# Side-chain replacements in a minibinder against GreA

The target is the bacterial transcription elongation factor GreA.

Target sequence: MSVSYLSKEGYEELEQKLNNLVKVRRREIAQQIETARAHGDLKENAEYKAAKEAQAFNEIQISELSGKLSSARILDYSTVTTDRGCIGTKVTFLDLEYNEEETYALVAEEEADFSKNKVSVSSPVGKGLVGKAVGDITEITVPAGTLKYKILKIEKAI

Starting minibinder: SKEEDKEMRKELRFYLRVVIPKNEEDEKIVERLAELSKKYDKADDEDEEENEKLKKEAEEIIEKILKMQ

Co-folded model of the target and the binder:
């Protein structure tokens, strides 16, 4: 079982999600199952089958989140420096192929969130940005070819 | 529109940068993403039929990528 590294805020978010799955979703699904049973014939009951599938999925998520939280170590991002890309920094870079600027927050894999531009240090771009300083050019090999980026700015993400 | 195509091409580039394939099925999806991204970048802006096709393919591939997560 691998150790998970999380910010304090990231740990609290996952803990809240786990609490919801255990205290709210589990009970909702149990009610859905009982409602479906009231309609009869369990073997041909699509409502019952869907509720049982939701139950199984919810229990898998509970197990996975519980494992992550029990093995988690909280990283103190307050000591983050901005001389090089690392977990806890936002890195602005120029994509040299398209002449476009992008800014990504570098986070632990468990905290990745595409909708918020939080990218894992394990991702192709993350690996290319970690350890780089402003002015550096990094090359990242991906299935599409080689990506070339120039580091423009590094800031604290928090 | 040309702006929608521009935004979709940027979105495809984002996923190329961040997706980590976990198995052979995921790798095939990433290879298709890479091929589509190159094709879409080279498409003639005036060919509305091709661009609409590419946009639909992009939306389908993105949906598959989001399910990997």
């Amino acid at each position: 079982m691998s150790v998970s590294y999380l910010s304090k805020e990231g740990y609290e978010e996952l803990e809240q999600k786990l609490n919801n799955l255990v205290k709210v979703r589990r009970r909702e699904i149990a009610q859905q199952i009982e409602t479906a049973r009231a309609h009869g014939d369990l073997k041909e009951n699509a409502e019952y089958k869907a509720a049982k599938e939701a139950q199984a999925f919810n229990e898998i998520q509970i197990s996975e989140l519980s494992g992550k939280l029990s093995s988690a170590r909280i990283l103190d991002y307050s000591t983050v420096t901005t001389d090089r890309g690392c977990i806890g920094t936002k890195v602005t870079f120029l994509d040299l192929e398209y002449n476009e600027e992008e800014t990504y927050a570098l986070v632990a894999e468990e905290e990745a969130d595409f909708s918020k531009n939080k990218v894992s240090v394990s991702s192709p771009v993350g690996k290319g940005l970690v350890g780089k300083a402003v002015g550096d050019i990094t090359e990242i090999t991906v299935p599409a070819g080689t990506l070339k980026y120039k580091i423009l700015k590094i800031e604290k993400a928090i | 529109s040309k702006e929608e195509d521009k935004e979709m091409r940027k979105e495809l580039r984002f996923y190329l940068r961040v997706v980590i394939p976990k198995n052979e099925e995921d790798e095939k999806i990433v290879e298709r993403l890479a091929e589509l991204s190159k094709k879409y970048d080279k498409a003639d802006d005036e060919d509305e039929e091709e661009n609409e096709k590419l946009k639909k393919e992009a939306e389908e591939i993105i949906e598959k990528i989001l399910k990997m997560q």

All structures and binding changes here come from computational assessment of predicted interfaces, not from measurement.

## 1. Y15S/V18D/A34W

Y15S/V18D/A34W is expected to be a much weaker binder than the starting design, which remains the current lead. In the lead, binder Y15 and V18 of helix 1 lie against target F114, and V18 also meets target V119. Binder A34, in helix 2, rests on target A144. The mutant has no reliable predicted placement. Lost aromatic surface, a charge at a hydrophobic contact and added bulk are all possible causes.

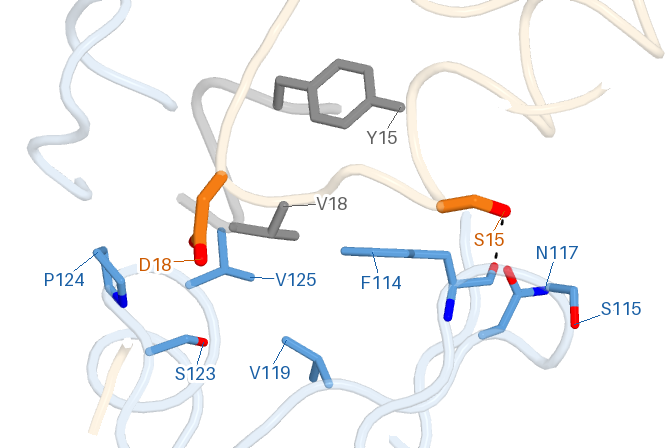
Binder V18D and Y15S near target F114, V119 and S123, with old side chains in gray, new ones in orange and target residues in blue. The close-ups each come from a single predicted structure, whose polar contacts are dashed; a bond that most other predictions lack is treated as absent in the text.

## 2. R13K

R13K is predicted to destabilize the complex. Binder R13, in helix 1, lies against target Y98 and forms a salt bridge with target E100. Lysine keeps the charge, yet the binding mode becomes uncertain, suggesting that arginine's reach or flat guanidinium group also matters.

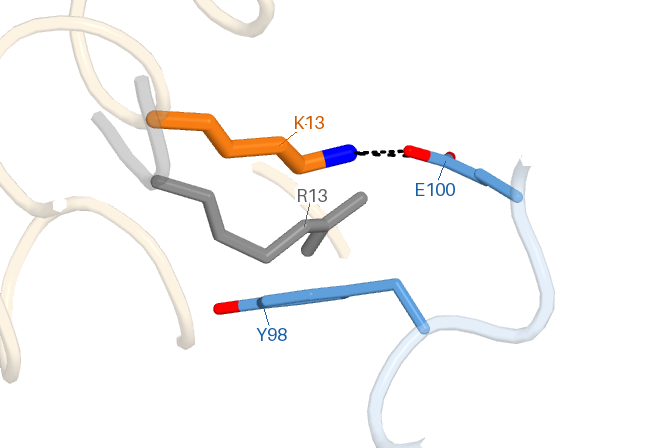
Binder R13K beside target Y98 and E100.

## 3. R17Y/K38Y/Q69D

R17Y/K38Y/Q69D is expected to reduce affinity sharply. Binder R17, in helix 1, forms salt bridges with target D95 and E102, hydrogen-bonds to target Y104 and Y149, and meets target V125 through both packing and a backbone hydrogen bond. Binder K38, in helix 2, hydrogen-bonds to the backbone of target A144, while the binder's terminal Q69 touches target F114.

The mutant cannot be placed with confidence. Losing the R17 network is a plausible cause, but the replacements are not separated here.

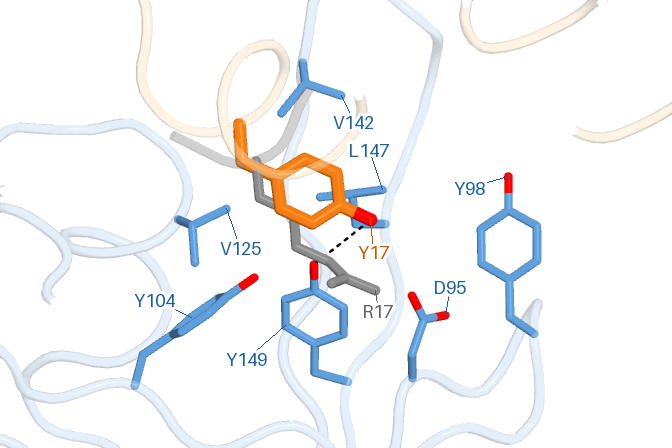
Binder R17Y among target D95, Y104, V125 and Y149.

## 4. F14I

F14I is predicted to destabilize the complex severely. Binder F14, in helix 1, sits against the rings of target Y104 and F114. With isoleucine, no dependable arrangement emerges. Hydrophobicity alone appears insufficient, perhaps because a shorter, branched side chain cannot reproduce the packing of a flat ring.

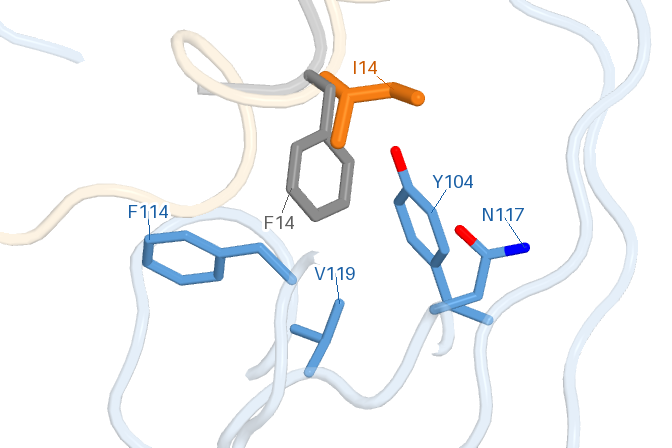
Binder F14I near target Y104, F114 and V119.

## 5. K10D/R13K/L66K

K10D/R13K/L66K is expected to be a far weaker binder. In the current lead, binder K10 of helix 1 grazes target E100, and binder L66 of helix 3 grazes target F114. The mutant's position on GreA is unresolved. R13K is unfavorable alone, and the larger loss here may reflect repulsion between binder D10 and target E100, or the new charge near target F114.

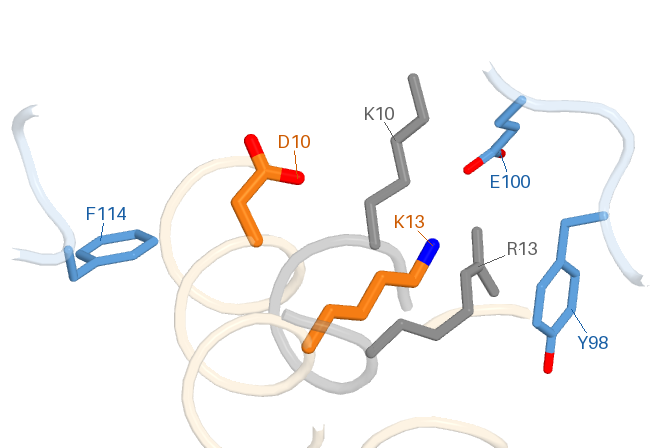
Binder R13K and K10D with target Y98, E100 and F114.

## 6. R17F

R17F is expected to reduce affinity, and it leaves the docking uncertain. Phenylalanine offers hydrophobic surface but cannot replace arginine's salt bridges to target D95 and E102 or its hydrogen bonds to target Y104 and Y149. Together with the tyrosine in mutant 3, this suggests that a ring is a poor substitute for those polar interactions.

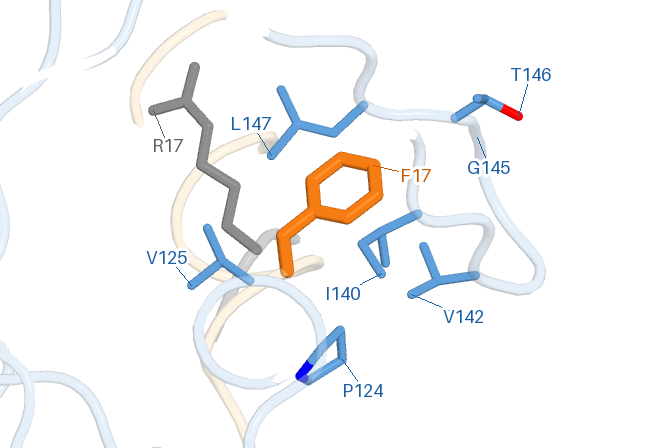
Binder R17F near target P124, V125, V142 and L147.

## 7. A34H

A34H is predicted to destabilize the complex. The methyl group of binder A34 lies against target A144, whereas the histidine mutant has no well-defined placement. Space beside this target loop may be limited, which would also fit the result with tryptophan in mutant 1.

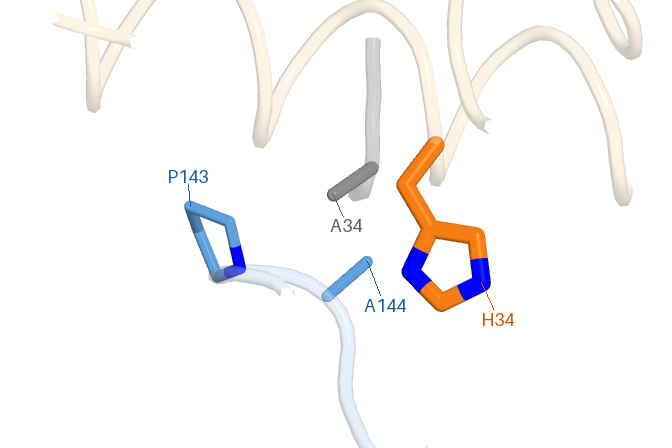
Binder A34H beside target P143 and A144.

## 8. R13F

R13F is expected to be a much weaker binder than the current lead. Phenylalanine could in principle stack on target Y98, but it cannot form a salt bridge with target E100, and no trustworthy complex is obtained. The loss exceeds that with lysine, consistent with a role for positive charge.

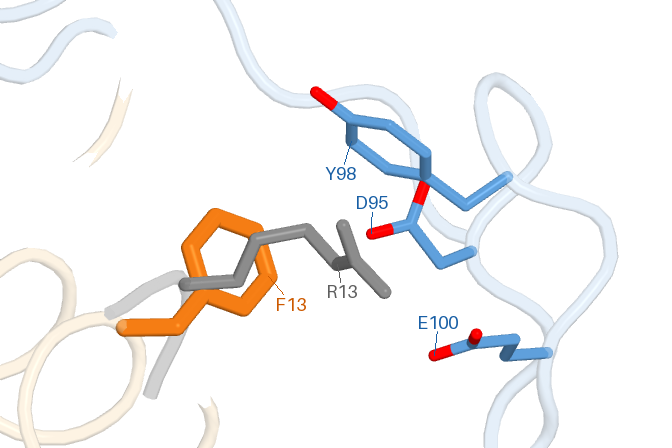
Binder R13F with target D95, Y98 and E100.

## 9. L16K/V19L/L66P

L16K/V19L/L66P is expected to reduce affinity. Binder L16, in helix 1, rests against target A144. Binder V19, in the following loop, and binder L66 make only marginal contact with target P124 and F114, respectively. The mutant's binding mode is unclear. Lysine adds charge to a nonpolar contact and proline may disrupt helix 3, but no replacement can be singled out.

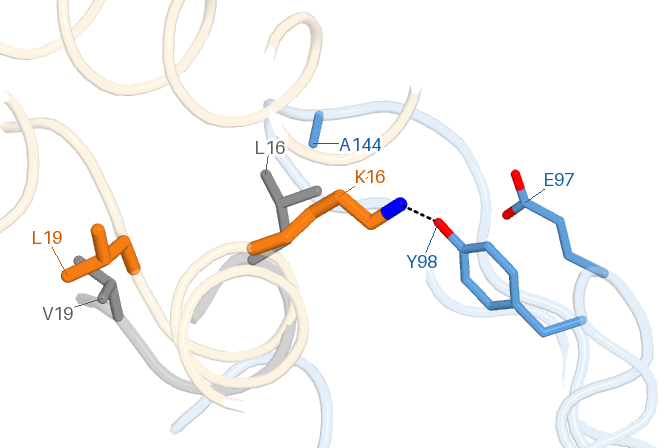
Binder L16K and V19L with target E97, Y98 and A144.

## 10. R13H

R13H is predicted to destabilize the complex greatly, with no reliable placement on the target. Histidine is shorter than arginine and mostly uncharged at neutral pH. It is probably ill suited to pairing with target E100 while also covering target Y98.

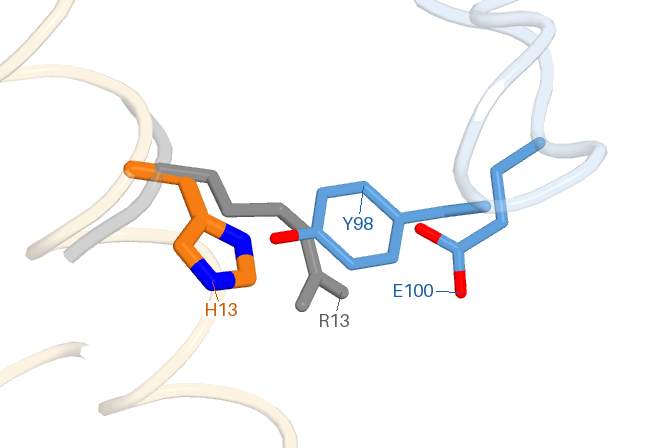
Binder R13H beside target Y98 and E100.

## 11. Y15L/R32K/D41E

Y15L/R32K/D41E is expected to be a weaker binder. Leucine at binder position 15 retains the contact with target F114, and position 32, in helix 2, has no persistent target contact with either side chain. Binder D41, also in helix 2, both touches and hydrogen-bonds to target Y98, while the longer glutamate keeps only the packing.

The hydrogen bond from binder K38 to the backbone of target A144 also disappears. These losses may contribute, but their individual effects are unknown.

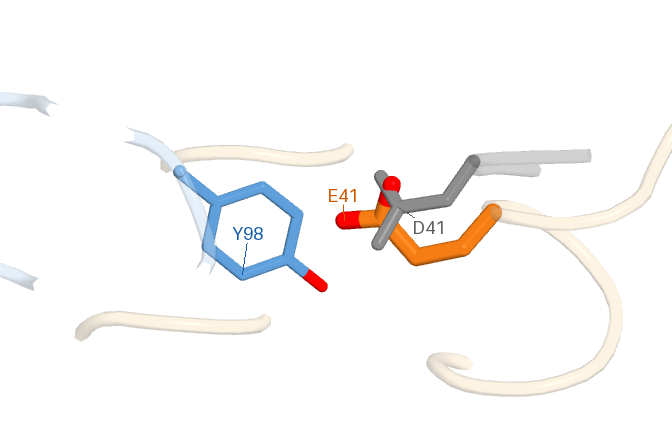
Binder D41E beside target Y98.

## 12. R13Y

R13Y is expected to reduce affinity greatly, and the mutant's orientation is undetermined. Tyrosine can donate a hydrogen bond but offers no positive charge to target E100. All the rings tried at binder position 13 fare worse than lysine, which itself falls short of arginine, so both charge and shape appear to matter.

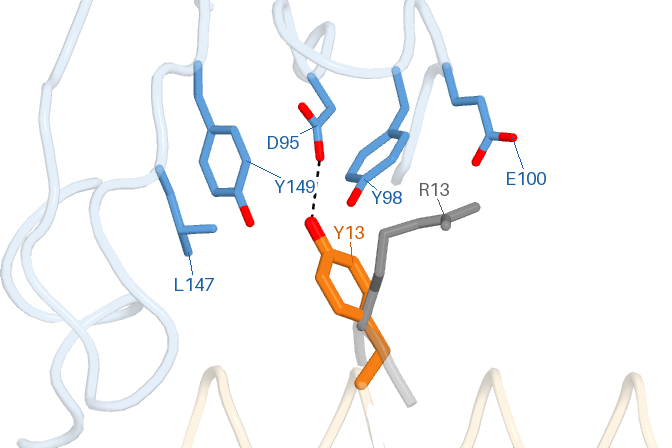
Binder R13Y near target D95, Y98, E100 and Y149.

## 13. S37I

S37I is predicted to stabilize the complex and becomes the current lead. Binder S37, in helix 2, has no lasting target contact, whereas isoleucine just reaches target Y98. Extra nonpolar surface beside that ring may help, although so light a contact is only a partial explanation. Binder K38 again loses its hydrogen bond to target A144, so that bond appears dispensable.

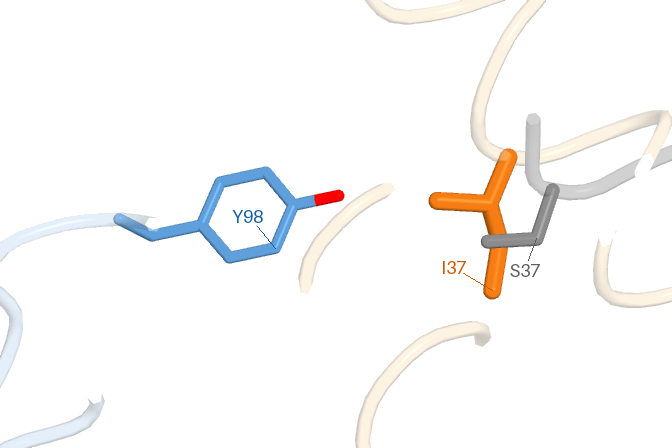
Binder S37I beside target Y98.

## 14. F14M/V30L/L66A

F14M/V30L/L66A is expected to be a weaker binder than the S37I lead. Methionine at binder position 14 keeps the contact with target F114 but loses target Y104. In helix 2, binder V30 rests on target P143, a contact that leucine does not maintain. Binder A66 gives up leucine's faint contact with target F114, and binder Q69 also leaves that residue. Packing thins at several sites, so the loss cannot be assigned to one replacement.

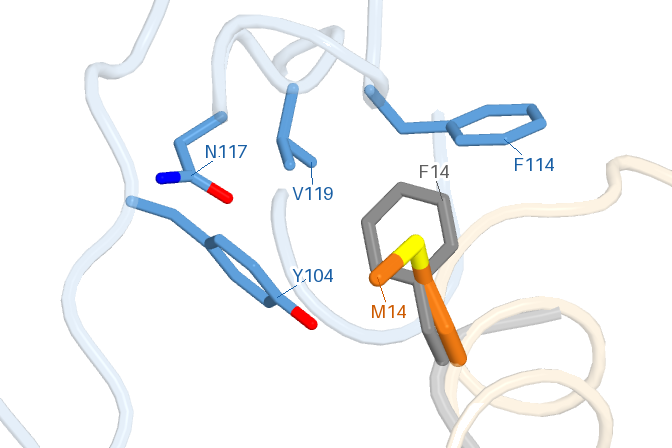
Binder F14M near target Y104, F114 and V119.

## 15. E63K

E63K is expected to leave affinity essentially unchanged and is not retained. Binder position 63, in helix 3, makes no sustained target contact as glutamate or lysine. The charge reversal probably has little effect because it lies outside the interface.

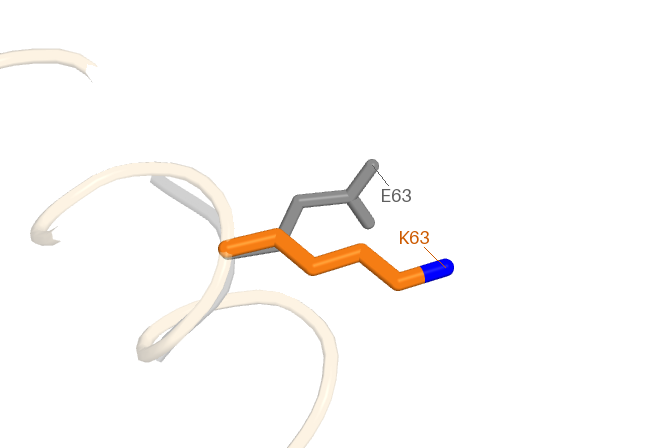
Binder E63K, with no target residue close enough to be drawn.

## 16. I20S

With I20S, the predicted stability of the complex is about the same, and the current lead stands. Binder I20, in the loop after helix 1, lies against target S122 and S123. Serine only brushes these residues and target P124. Meanwhile, binder F14 gains contact with target V119 and binder L66 settles against target F114, which may offset the reduced loop packing.

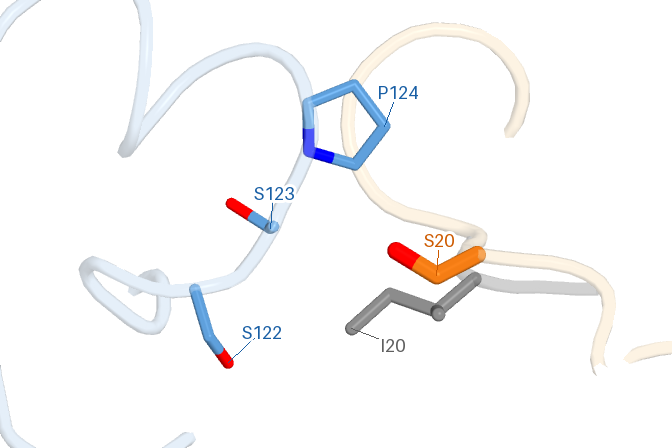
Binder I20S with target S122, S123 and P124.

## 17. V19A

V19A is expected to enhance affinity and joins S37I in the current lead. Valine and alanine at this binder loop position both make only glancing contact with target P124, so the local contacts do not explain the gain. Binder L66 now rests against target F114, hinting at a small repositioning, but that contact also appears in mutant 16 without a net benefit.

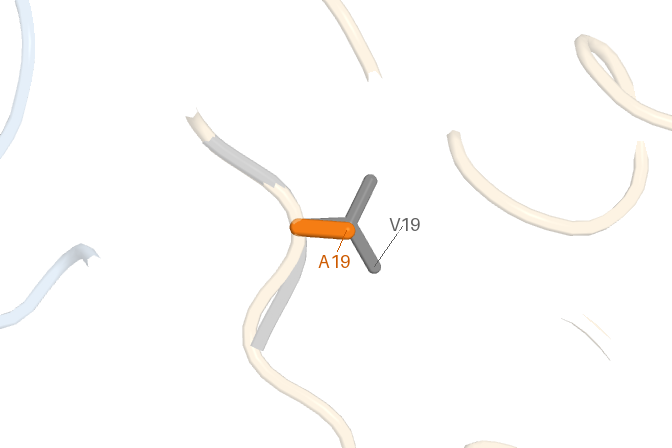
Binder V19A, with no target residue near enough to be shown.

## 18. F14Y/E31K/D41T

F14Y/E31K/D41T is expected to be a stronger binder, and all three replacements enter the current lead. Binder Y14 preserves the ring contacts with target Y104 and F114, adds packing with target D113 and V119, and hydrogen-bonds to the backbone of target D113 and K118. Its hydroxyl plausibly supplies a polar anchor that phenylalanine lacks.

In helix 2, binder K31 reaches target P143, where glutamate had no regular target contact. Binder T41 stays against target Y98 but loses aspartate's hydrogen bond, so that bond seems nonessential.

Elsewhere, the salt bridge to target E102 passes from binder R17 to binder K10. Binder R17 gains contact with target F93, and binder E11 with target F114. Binder V18 loses target F114, and binder I20 loses target S122. Y14 is an attractive explanation for the gain, but no mutant isolates it.

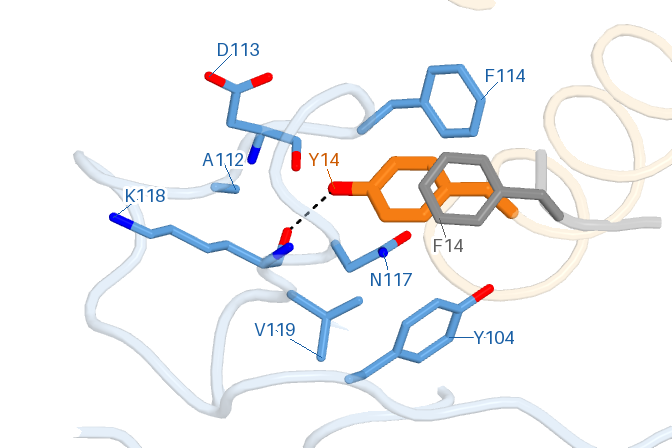
Binder F14Y among target Y104, D113, F114, K118 and V119.

## 19. V18T

V18T is expected to have little effect on affinity and is not carried forward. Threonine resembles valine in size and branching, and it keeps the contacts of this helix 1 position with target V119 and S123. The salt bridge from binder K10 to target E102 and the contact of binder I20 with target P124 are lost at no evident net cost.

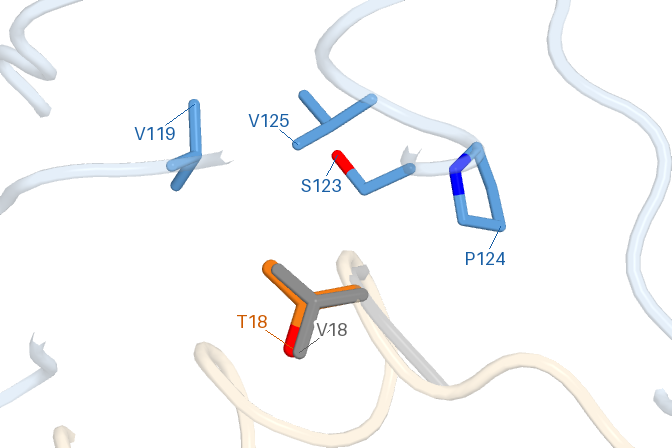
Binder V18T near target V119, S123, P124 and V125.

## Final design and interface requirements

The best design is mutant 18, which carries F14Y/V19A/E31K/S37I/D41T relative to the start. It is expected to be a much stronger binder than the starting design, and its interface is predicted with confidence.

Final sequence: SKEEDKEMRKELRYYLRVAIPKNEEDEKIVKRLAELIKKYTKADDEDEEENEKLKKEAEEIIEKILKMQ

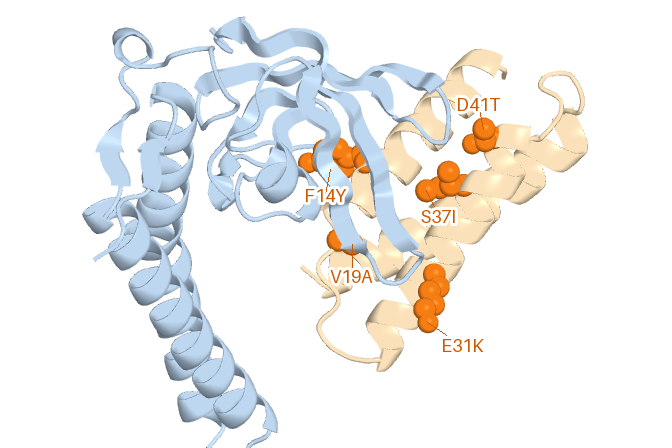
The final complex, with the target in pale blue, the binder in pale orange and side chains that differ from the start as orange spheres.

The predictions favor an interface centered on binder positions 13, 14 and 17 of helix 1. Arginine at 13 covers target Y98 and pairs with target E100. Arginine at 17 pairs with target D95, hydrogen-bonds to target Y104 and Y149, and lies against target F93 and V125. Position 14 favors an aromatic ring against target Y104 and F114, with tyrosine also reaching the target backbone. Nearby, binder position 18 accepts valine or threonine against target V119 and S123.

Helix 2 supplies supporting packing. Binder I37 and T41 lie against target Y98, while binder E27, V30 and K31 join the loop residue P21 around target P143. The predictions favor isoleucine over serine at binder position 37 and alanine over valine at 19, while positions 20 and 63 tolerate the replacements tried.

The predictions argue against aromatic replacements for either arginine, lysine at 13, isoleucine at 14 and bulky rings at 34. Aspartate at 10 or 18, leucine at 30 and proline at 66 also warrant caution, although each appears only alongside other replacements.